Nanobody substitutions against ribosomal protein bS20

The target was small ribosomal subunit protein bS20 from Bacteria candidate phyla.

Target sequence: MPITSSAKKRIRRDSRRRILNARVRTALKQVLKTAQRNPSADKLKAAQKALDKAARSRLIHPNRAARLKSQLAKKGKLAPKGA

Starting nanobody sequence: EVQLVESGGGLVQAGGSLRLSCAASGFDSDFKLNTWYRQAPGKEREWVAAILVGVLTNYADSVKGRFTISRDNSKNTVYLQMNSLKPEDTAVYYCNVIVLVTGRGGKDYWGQGTQVTVSS

Predicted complex (target, then binder):
């Protein structure tokens, strides 16, 4: 079946969305690694909120967001508060 | 409707400093990934620095310790403070913003670029 003009438009939009989502996932992964290595209360709070929004936007699966938040919480317990 | 305007580029001697600005208007999202890229003549566009939700930063190894990305939430402006500039930092610098839309994932926006030239 030939692809209609409306279907071609949708396919191009979905492909761009997948590329952008991959870029955001990569950036999120990188900044989370940085927050885990040099934790602070502000960084960990920001990372938790970013993971919640990523799950709500369907960028990552909620189960993955929950695992990543748990990993951050473990690192946060070892970091000096406010120091 | 959404516009990104870069400014602050120019000509500077090696060892000097510049601060780039990326002013944003028309955004309605509280999840923003702000990224600076650069492209030198004849080279591929290179990722430089990112700030997620105005707090979480990361840098390319080539600029770590020399460049600082920050955000002024009151002005919807992202900055790139560039210190100890080298001739190899010469490039057009681009501001990129990705926002997350509930149920839809990411949407991005690009500025037109600002030229930075570092003379030896």
């Amino acid at each position: 079946m030939p692809i209609t003009s409306s279907a071609k438009k949708r396919i191009r939009r979905d492909s761009r969305r997948r590329i952008l989502n991959a870029r955001v996932r990569t950036a999120l992964k990188q900044v989370l690694k940085t927050a885990q290595r040099n934790p602070s209360a502000d960084k960990l709070k920001a990372a938790q909120k970013a993971l919640d929004k990523a799950a709500r936007s369907r960028l990552i699966h909620p189960n993955r967001a929950a695992r990543l938040k748990s990993q951050l919480a473990k690192k946060g317990k070892l970091a000096p508060k406010g120091a | 409707e959404v516009q990104l305007v870069e400014s602050g580029g120019g000509l500077v001697q090696a060892g000097g400093s510049l601060r780039l600005s990326c002013a944003a208007s028309g955004f309605d999202s509280d999840f923003k990934l702000n990224t600076w890229y650069r492209q030198a003549p004849g080279k591929e566009r290179e990722w430089v620095a990112a700030i997620l939700v105005g707090v979480l930063t990361n840098y390319a190894d080539s600029v770590k310790g020399r460049f600082t990305i920050s955000r002024d939430n009151s002005k919807n402006t992202v900055y790139l403070q560039m210190n100890s500039l080298k001739p190899e930092d010469t490039a057009v610098y681009y501001c990129n913003v990705i926002v997350l839309v509930t149920g839809r994932g990411g949407k991005d926006y690009w500025g037109q670029g600002t030229q930075v030239t570092v003379s030896s």

All structures and effects on binding described here were inferred by computation, not observed in experiments.

Round 1 combined Ile98→Met and Gly105→Thr in the binder's CDR3 loop, and predicted binding was reduced. Met98 reached beyond target Val24 to Leu20 and Arg23, while Thr105 traded a backbone hydrogen bond with target Ser57 for packing and a hydrogen bond at Arg17. Binder Thr102 also lost its hydrogen bond to target Lys53. The new contacts apparently did not offset the disturbance to the loop.

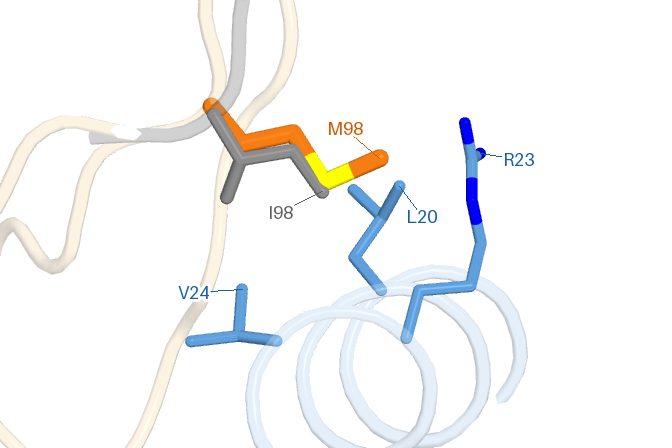
Ile98→Met is shown with the old side chain gray, the new one orange, and target Leu20, Arg23 and Val24 blue. Dashes in these pictures mark polar contacts in a single prediction; the text follows the consensus of the predictions, so the two can differ.

Round 2 tried Gly103→Asp in CDR3, leaving predicted binding essentially unchanged. Both residues only grazed target Arg56, Ser57 and Arg58, so the added negative charge gained no salt bridge despite the nearby arginines.

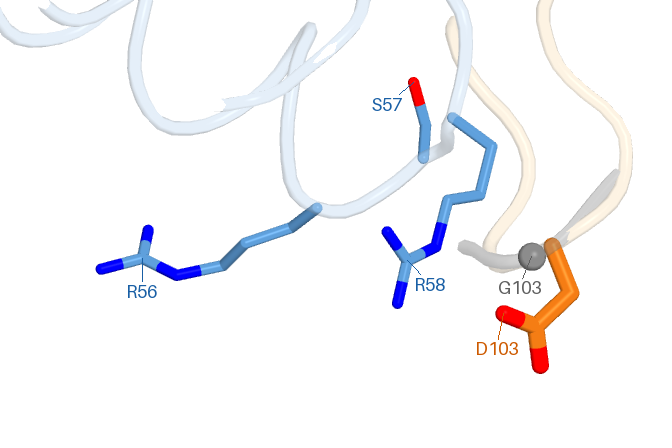
Gly103→Asp is shown beside target Arg56, Ser57 and Arg58.

In round 3, Val101→Arg in CDR3 made no appreciable difference to predicted binding. Either side chain merely brushed target Ser57, suggesting a peripheral position. The starting design remained the incumbent.

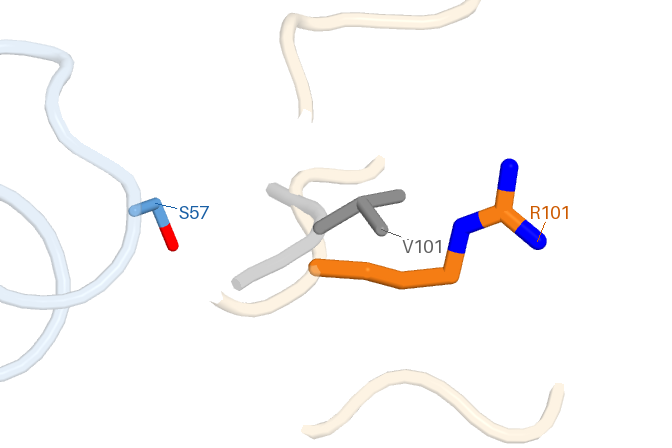
Val101→Arg appears with target Ser57.

Round 4 introduced Leu100→Met in CDR3, a predicted gain. Leucine had rested against target Ala54, Ser57 and Leu59, whereas methionine lay against Val24 and Leu59. Binder Phe31 gave up target Ala50 but gained Ala54 and Leu59. The flexible, unbranched methionine may have let this hydrophobic cluster settle more snugly, and the variant became the incumbent.

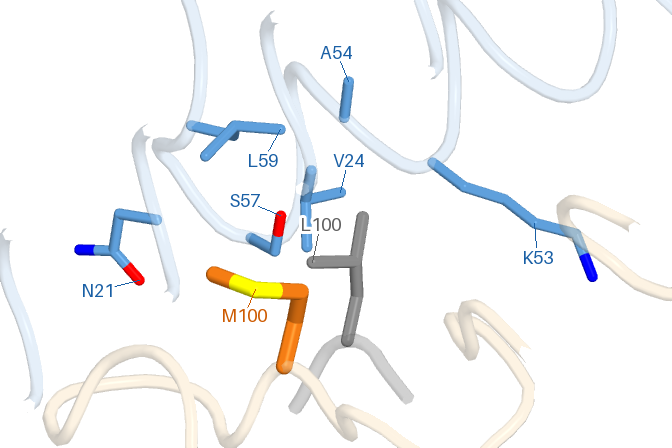
Leu100→Met is shown among target Val24, Ala54, Ser57 and Leu59.

Round 5 paired Leu56→Ile in CDR2 with Ile98→Met, and the modelled interaction got much weaker. Leu56 had covered target Val31, Ala46 and Ala47, and Ile98 had met target Leu20, Arg23 and Val24. The variant could not be placed reliably on the target, so its contacts offered no explanation.

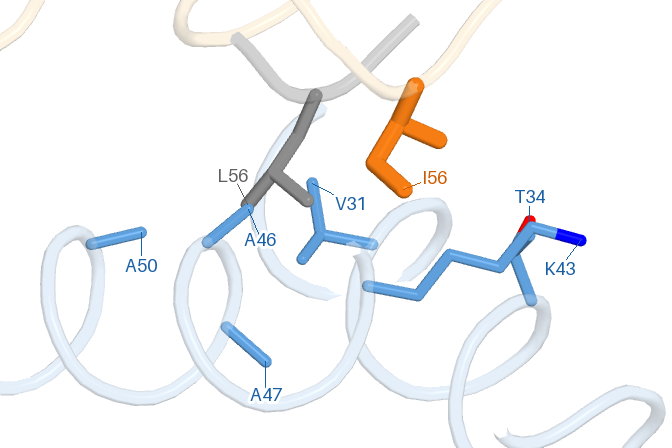
Leu56→Ile appears with target Val31, Lys43, Ala46 and Ala47.

In round 6, Leu52→Ile in CDR2 was predicted to weaken binding. Isoleucine kept target Leu28 and added Ala27, but binder Phe31 came away from target Val24, Lys53 and Ala54. In this background, the lost aromatic packing probably outweighed the local addition.

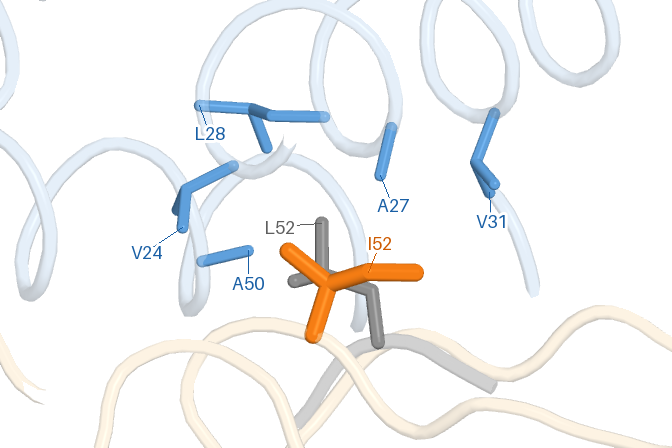
Leu52→Ile is shown near target Ala27, Leu28 and Val31.

Round 7 made Leu56→Gly, a large predicted loss. Leucine's packing against target Val31, Ala46 and Ala47 dwindled to glancing contact with Val31 and Thr34. The binder shifted, and its Phe31 lost target Val24, Lys53 and Ala54. This suggested that the leucine side chain anchored the binder on the helices.

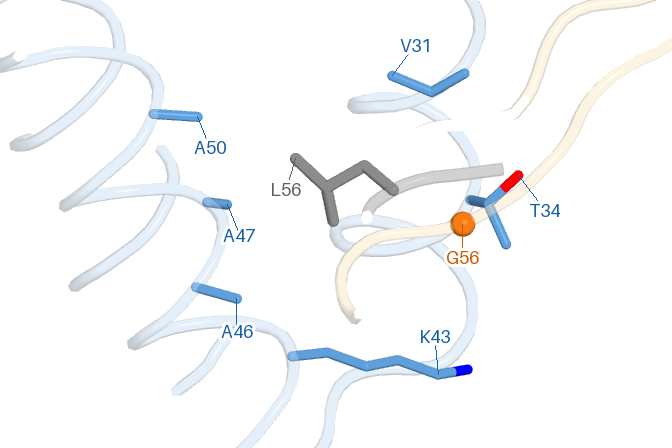
Leu56→Gly appears with target Val31, Thr34, Ala46 and Ala47.

Round 8 joined Leu56→Met to Gly106→Thr in CDR3, a pair expected to hurt binding. Met56 held target Val31 and Ala46 but missed Ala47. Thr106 still hydrogen-bonded to target Asn21 and added packing against Leu20. Methionine may have fitted less closely than leucine, though the two effects could not be separated.

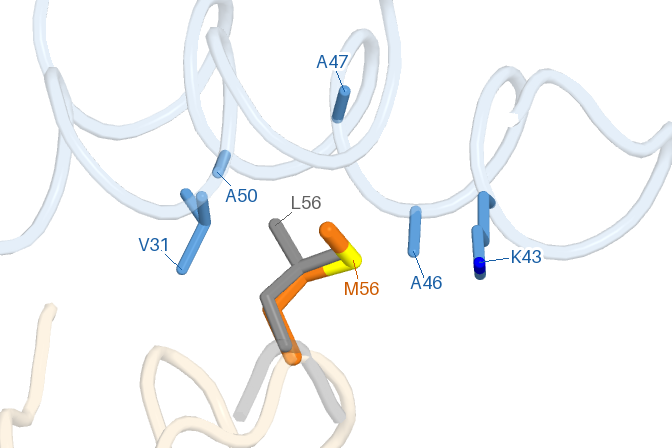
Leu56→Met is shown beside target Val31, Ala46 and Ala47.

Round 9 brought Lys32→Phe in CDR1 together with Ile98→Val, and predicted binding improved. Lys32 had lacked a stable partner, but Phe32 lay against target Val24, Ala50 and Lys53, largely taking over from binder Phe31. The smaller Val98 kept target Val24 and released Leu20 and Arg23. An aromatic ring plausibly suited this patch of small nonpolar side chains and lysine's aliphatic stem, although neither substitution was tested alone. Both entered the incumbent.

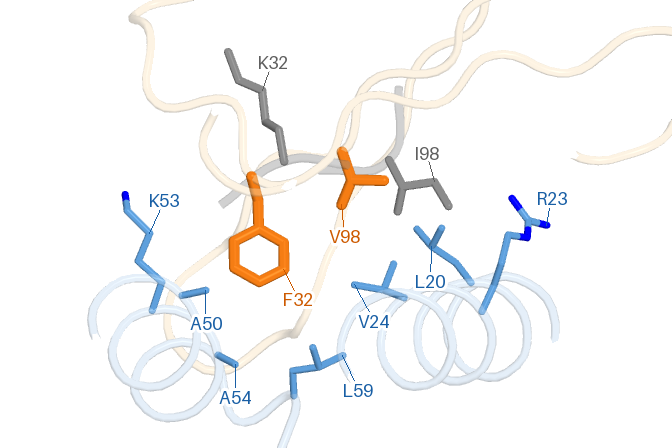
Ile98→Val and Lys32→Phe appear with target Leu20, Arg23, Val24, Ala50 and Lys53.

In round 10, Leu56→Asp with Asp108→Ile in CDR3 sharply reduced predicted binding. No dependable bound arrangement emerged. The pair put a charge where leucine had met target Val31, Lys43, Ala46 and Ala47, and removed the carboxylate that had paired with target Arg23. Either could have been costly.

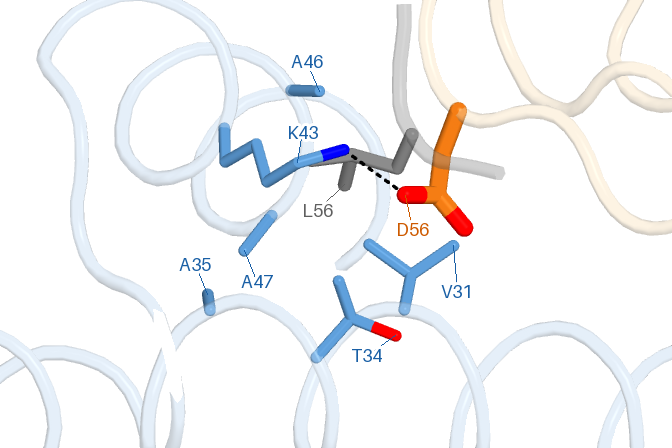
Leu56→Asp is shown with target Val31, Lys43, Ala46 and Ala47.

Round 11 tested Phe32→Pro and Gly105→Leu, which were predicted to weaken binding greatly. The binder's placement became uncertain, so only the former contacts gave clues. Proline removed the aromatic ring that had covered target Val24, Ala50 and Lys53, and leucine may have disfavored the backbone shape that let Gly105 hydrogen-bond to target Ser57.

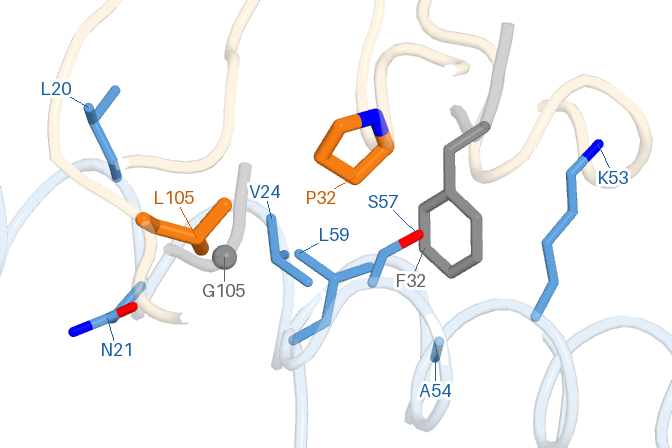
Gly105→Leu and Phe32→Pro appear with target Val24, Lys53 and Ser57.

With Val101→Asn and Gly105→Glu in round 12, the modelled interaction got far weaker. Asn101, like valine, hardly reached target Ser57. Glu105 leaned on target Arg17 but forfeited the backbone bond to Ser57, and binder Phe32 lost its packing as Phe31 moved back in. As with threonine and leucine, a side chain at position 105 may have distorted the loop.

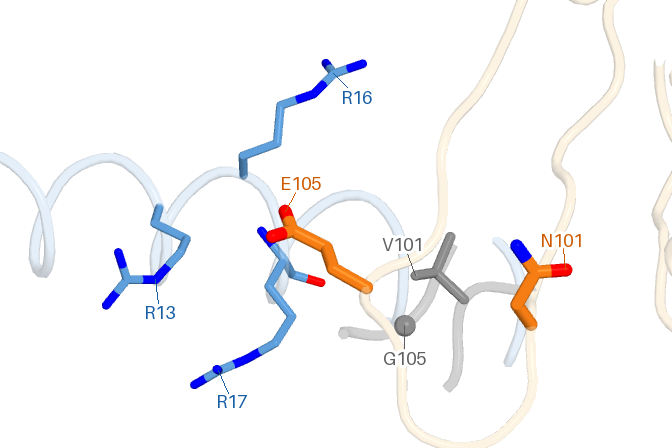
Gly105→Glu and Val101→Asn are shown with target Arg13, Arg16 and Arg17, the old binder overlaid on the new pose.

Round 13 combined Met100→Asn and Gly103→Ser for another large predicted loss. The polar Asn100 made no lasting contact where methionine had touched target Ser57 and Leu59. Ser103 kept a backbone bond to target Ser57 and met Arg58, but lost the bond to Arg56. Binder Arg104 and Gly105 both lost their backbone bonds to target Ser57, suggesting that one or both substitutions had unseated the loop.

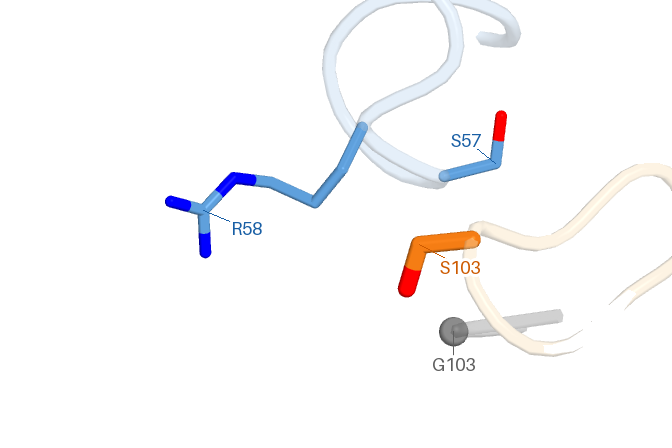
Gly103→Ser is shown with target Ser57 and Arg58, the old binder overlaid on the new pose.

Round 14 paired Leu52→Ile with Asp108→Glu and was predicted to strengthen binding. Ile52 kept target Val31 and exchanged Ala50 for Ala27 and Leu28, while binder Leu33 gained target Val24. Glu108 retained aspartate's packing against target Leu20 and its salt bridge to Arg23. Since Ile52 alone had been unfavorable in round 6, the gain could have come from glutamate's longer reach, the background now containing Phe32 and Val98, or their combination. Both substitutions were carried forward.

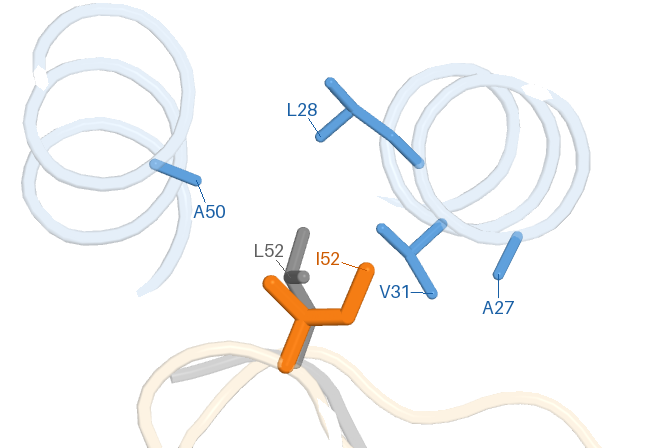
Leu52→Ile appears among target Ala27, Leu28, Val31 and Ala50.

In round 15, Phe32→Tyr and the CDR3 substitution Lys107→Glu were expected to hurt binding. Tyr32 did not maintain phenylalanine's hold on target Val24, Ala50 and Lys53, while binder position 107 only skimmed target Leu20 with either charge. The cost of burying a hydroxyl was a plausible cause, though it was not isolated.

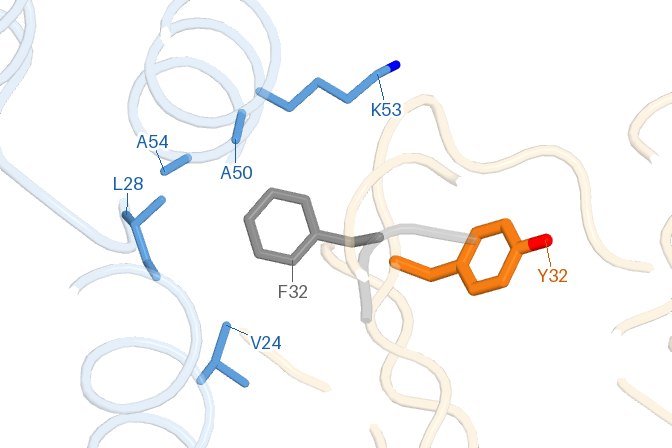
Phe32→Tyr is shown beside target Val24, Ala50 and Lys53.

Round 16 made Leu56→Ser and Gly106→Pro, and predicted binding was reduced. Serine surrendered leucine's packing and only brushed target Gln30. Proline, which has no backbone amide hydrogen, lost the bond to target Asn21 and instead pressed against Leu20, Val24 and Leu59. The binder shifted, with its Phe32 leaving target Ala50 and Lys53 for Ala27 and Leu28.

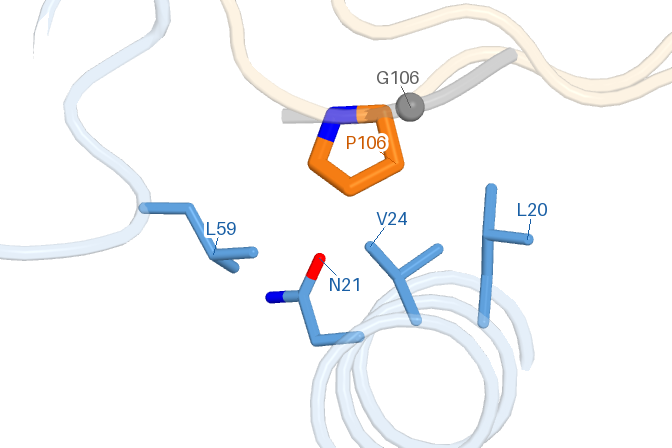
Gly106→Pro appears with target Leu20, Asn21, Val24 and Leu59.

The best design overall was the incumbent from round 14, carrying Lys32→Phe, Leu52→Ile, Ile98→Val, Leu100→Met and Asp108→Glu. Its predicted binding was greatly improved over the start, and its interface was modelled with confidence.

Final nanobody sequence: EVQLVESGGGLVQAGGSLRLSCAASGFDSDFFLNTWYRQAPGKEREWVAAIIVGVLTNYADSVKGRFTISRDNSKNTVYLQMNSLKPEDTAVYYCNVVVMVTGRGGKEYWGQGTQVTVSS

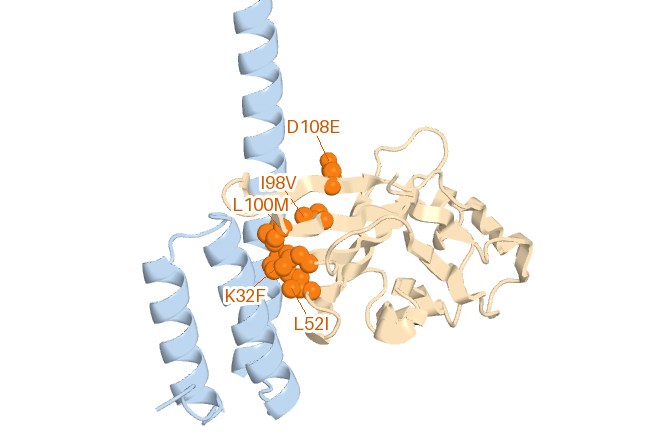
The final complex is shown with the target pale blue, the binder pale orange, and side chains that differ from the start as orange spheres.

The predictions favored closely fitted hydrophobic side chains against the target's helices. On the binder, these were Phe32 over target Val24, Ala50 and Lys53; Leu56 over target Val31, Lys43, Ala46 and Ala47; and Met100 beside target Leu59, the only substitution to give a predicted gain on its own. Branched aliphatic residues at binder positions 52 and 98 filled out this surface, with the choice at 52 apparently depending on context. The favored polar contacts were an acidic residue at binder position 108 facing target Arg23, and a glycine-rich CDR3 backbone bonded to target Asn21, Arg56 and Ser57.

The predictions argued against replacing binder Leu56, Gly105 or Gly106, and against Met98, Asn100, Pro32 or Tyr32, although all of this evidence except Leu56→Gly came from paired substitutions. Adding charge at binder position 101 or 103 brought no predicted benefit.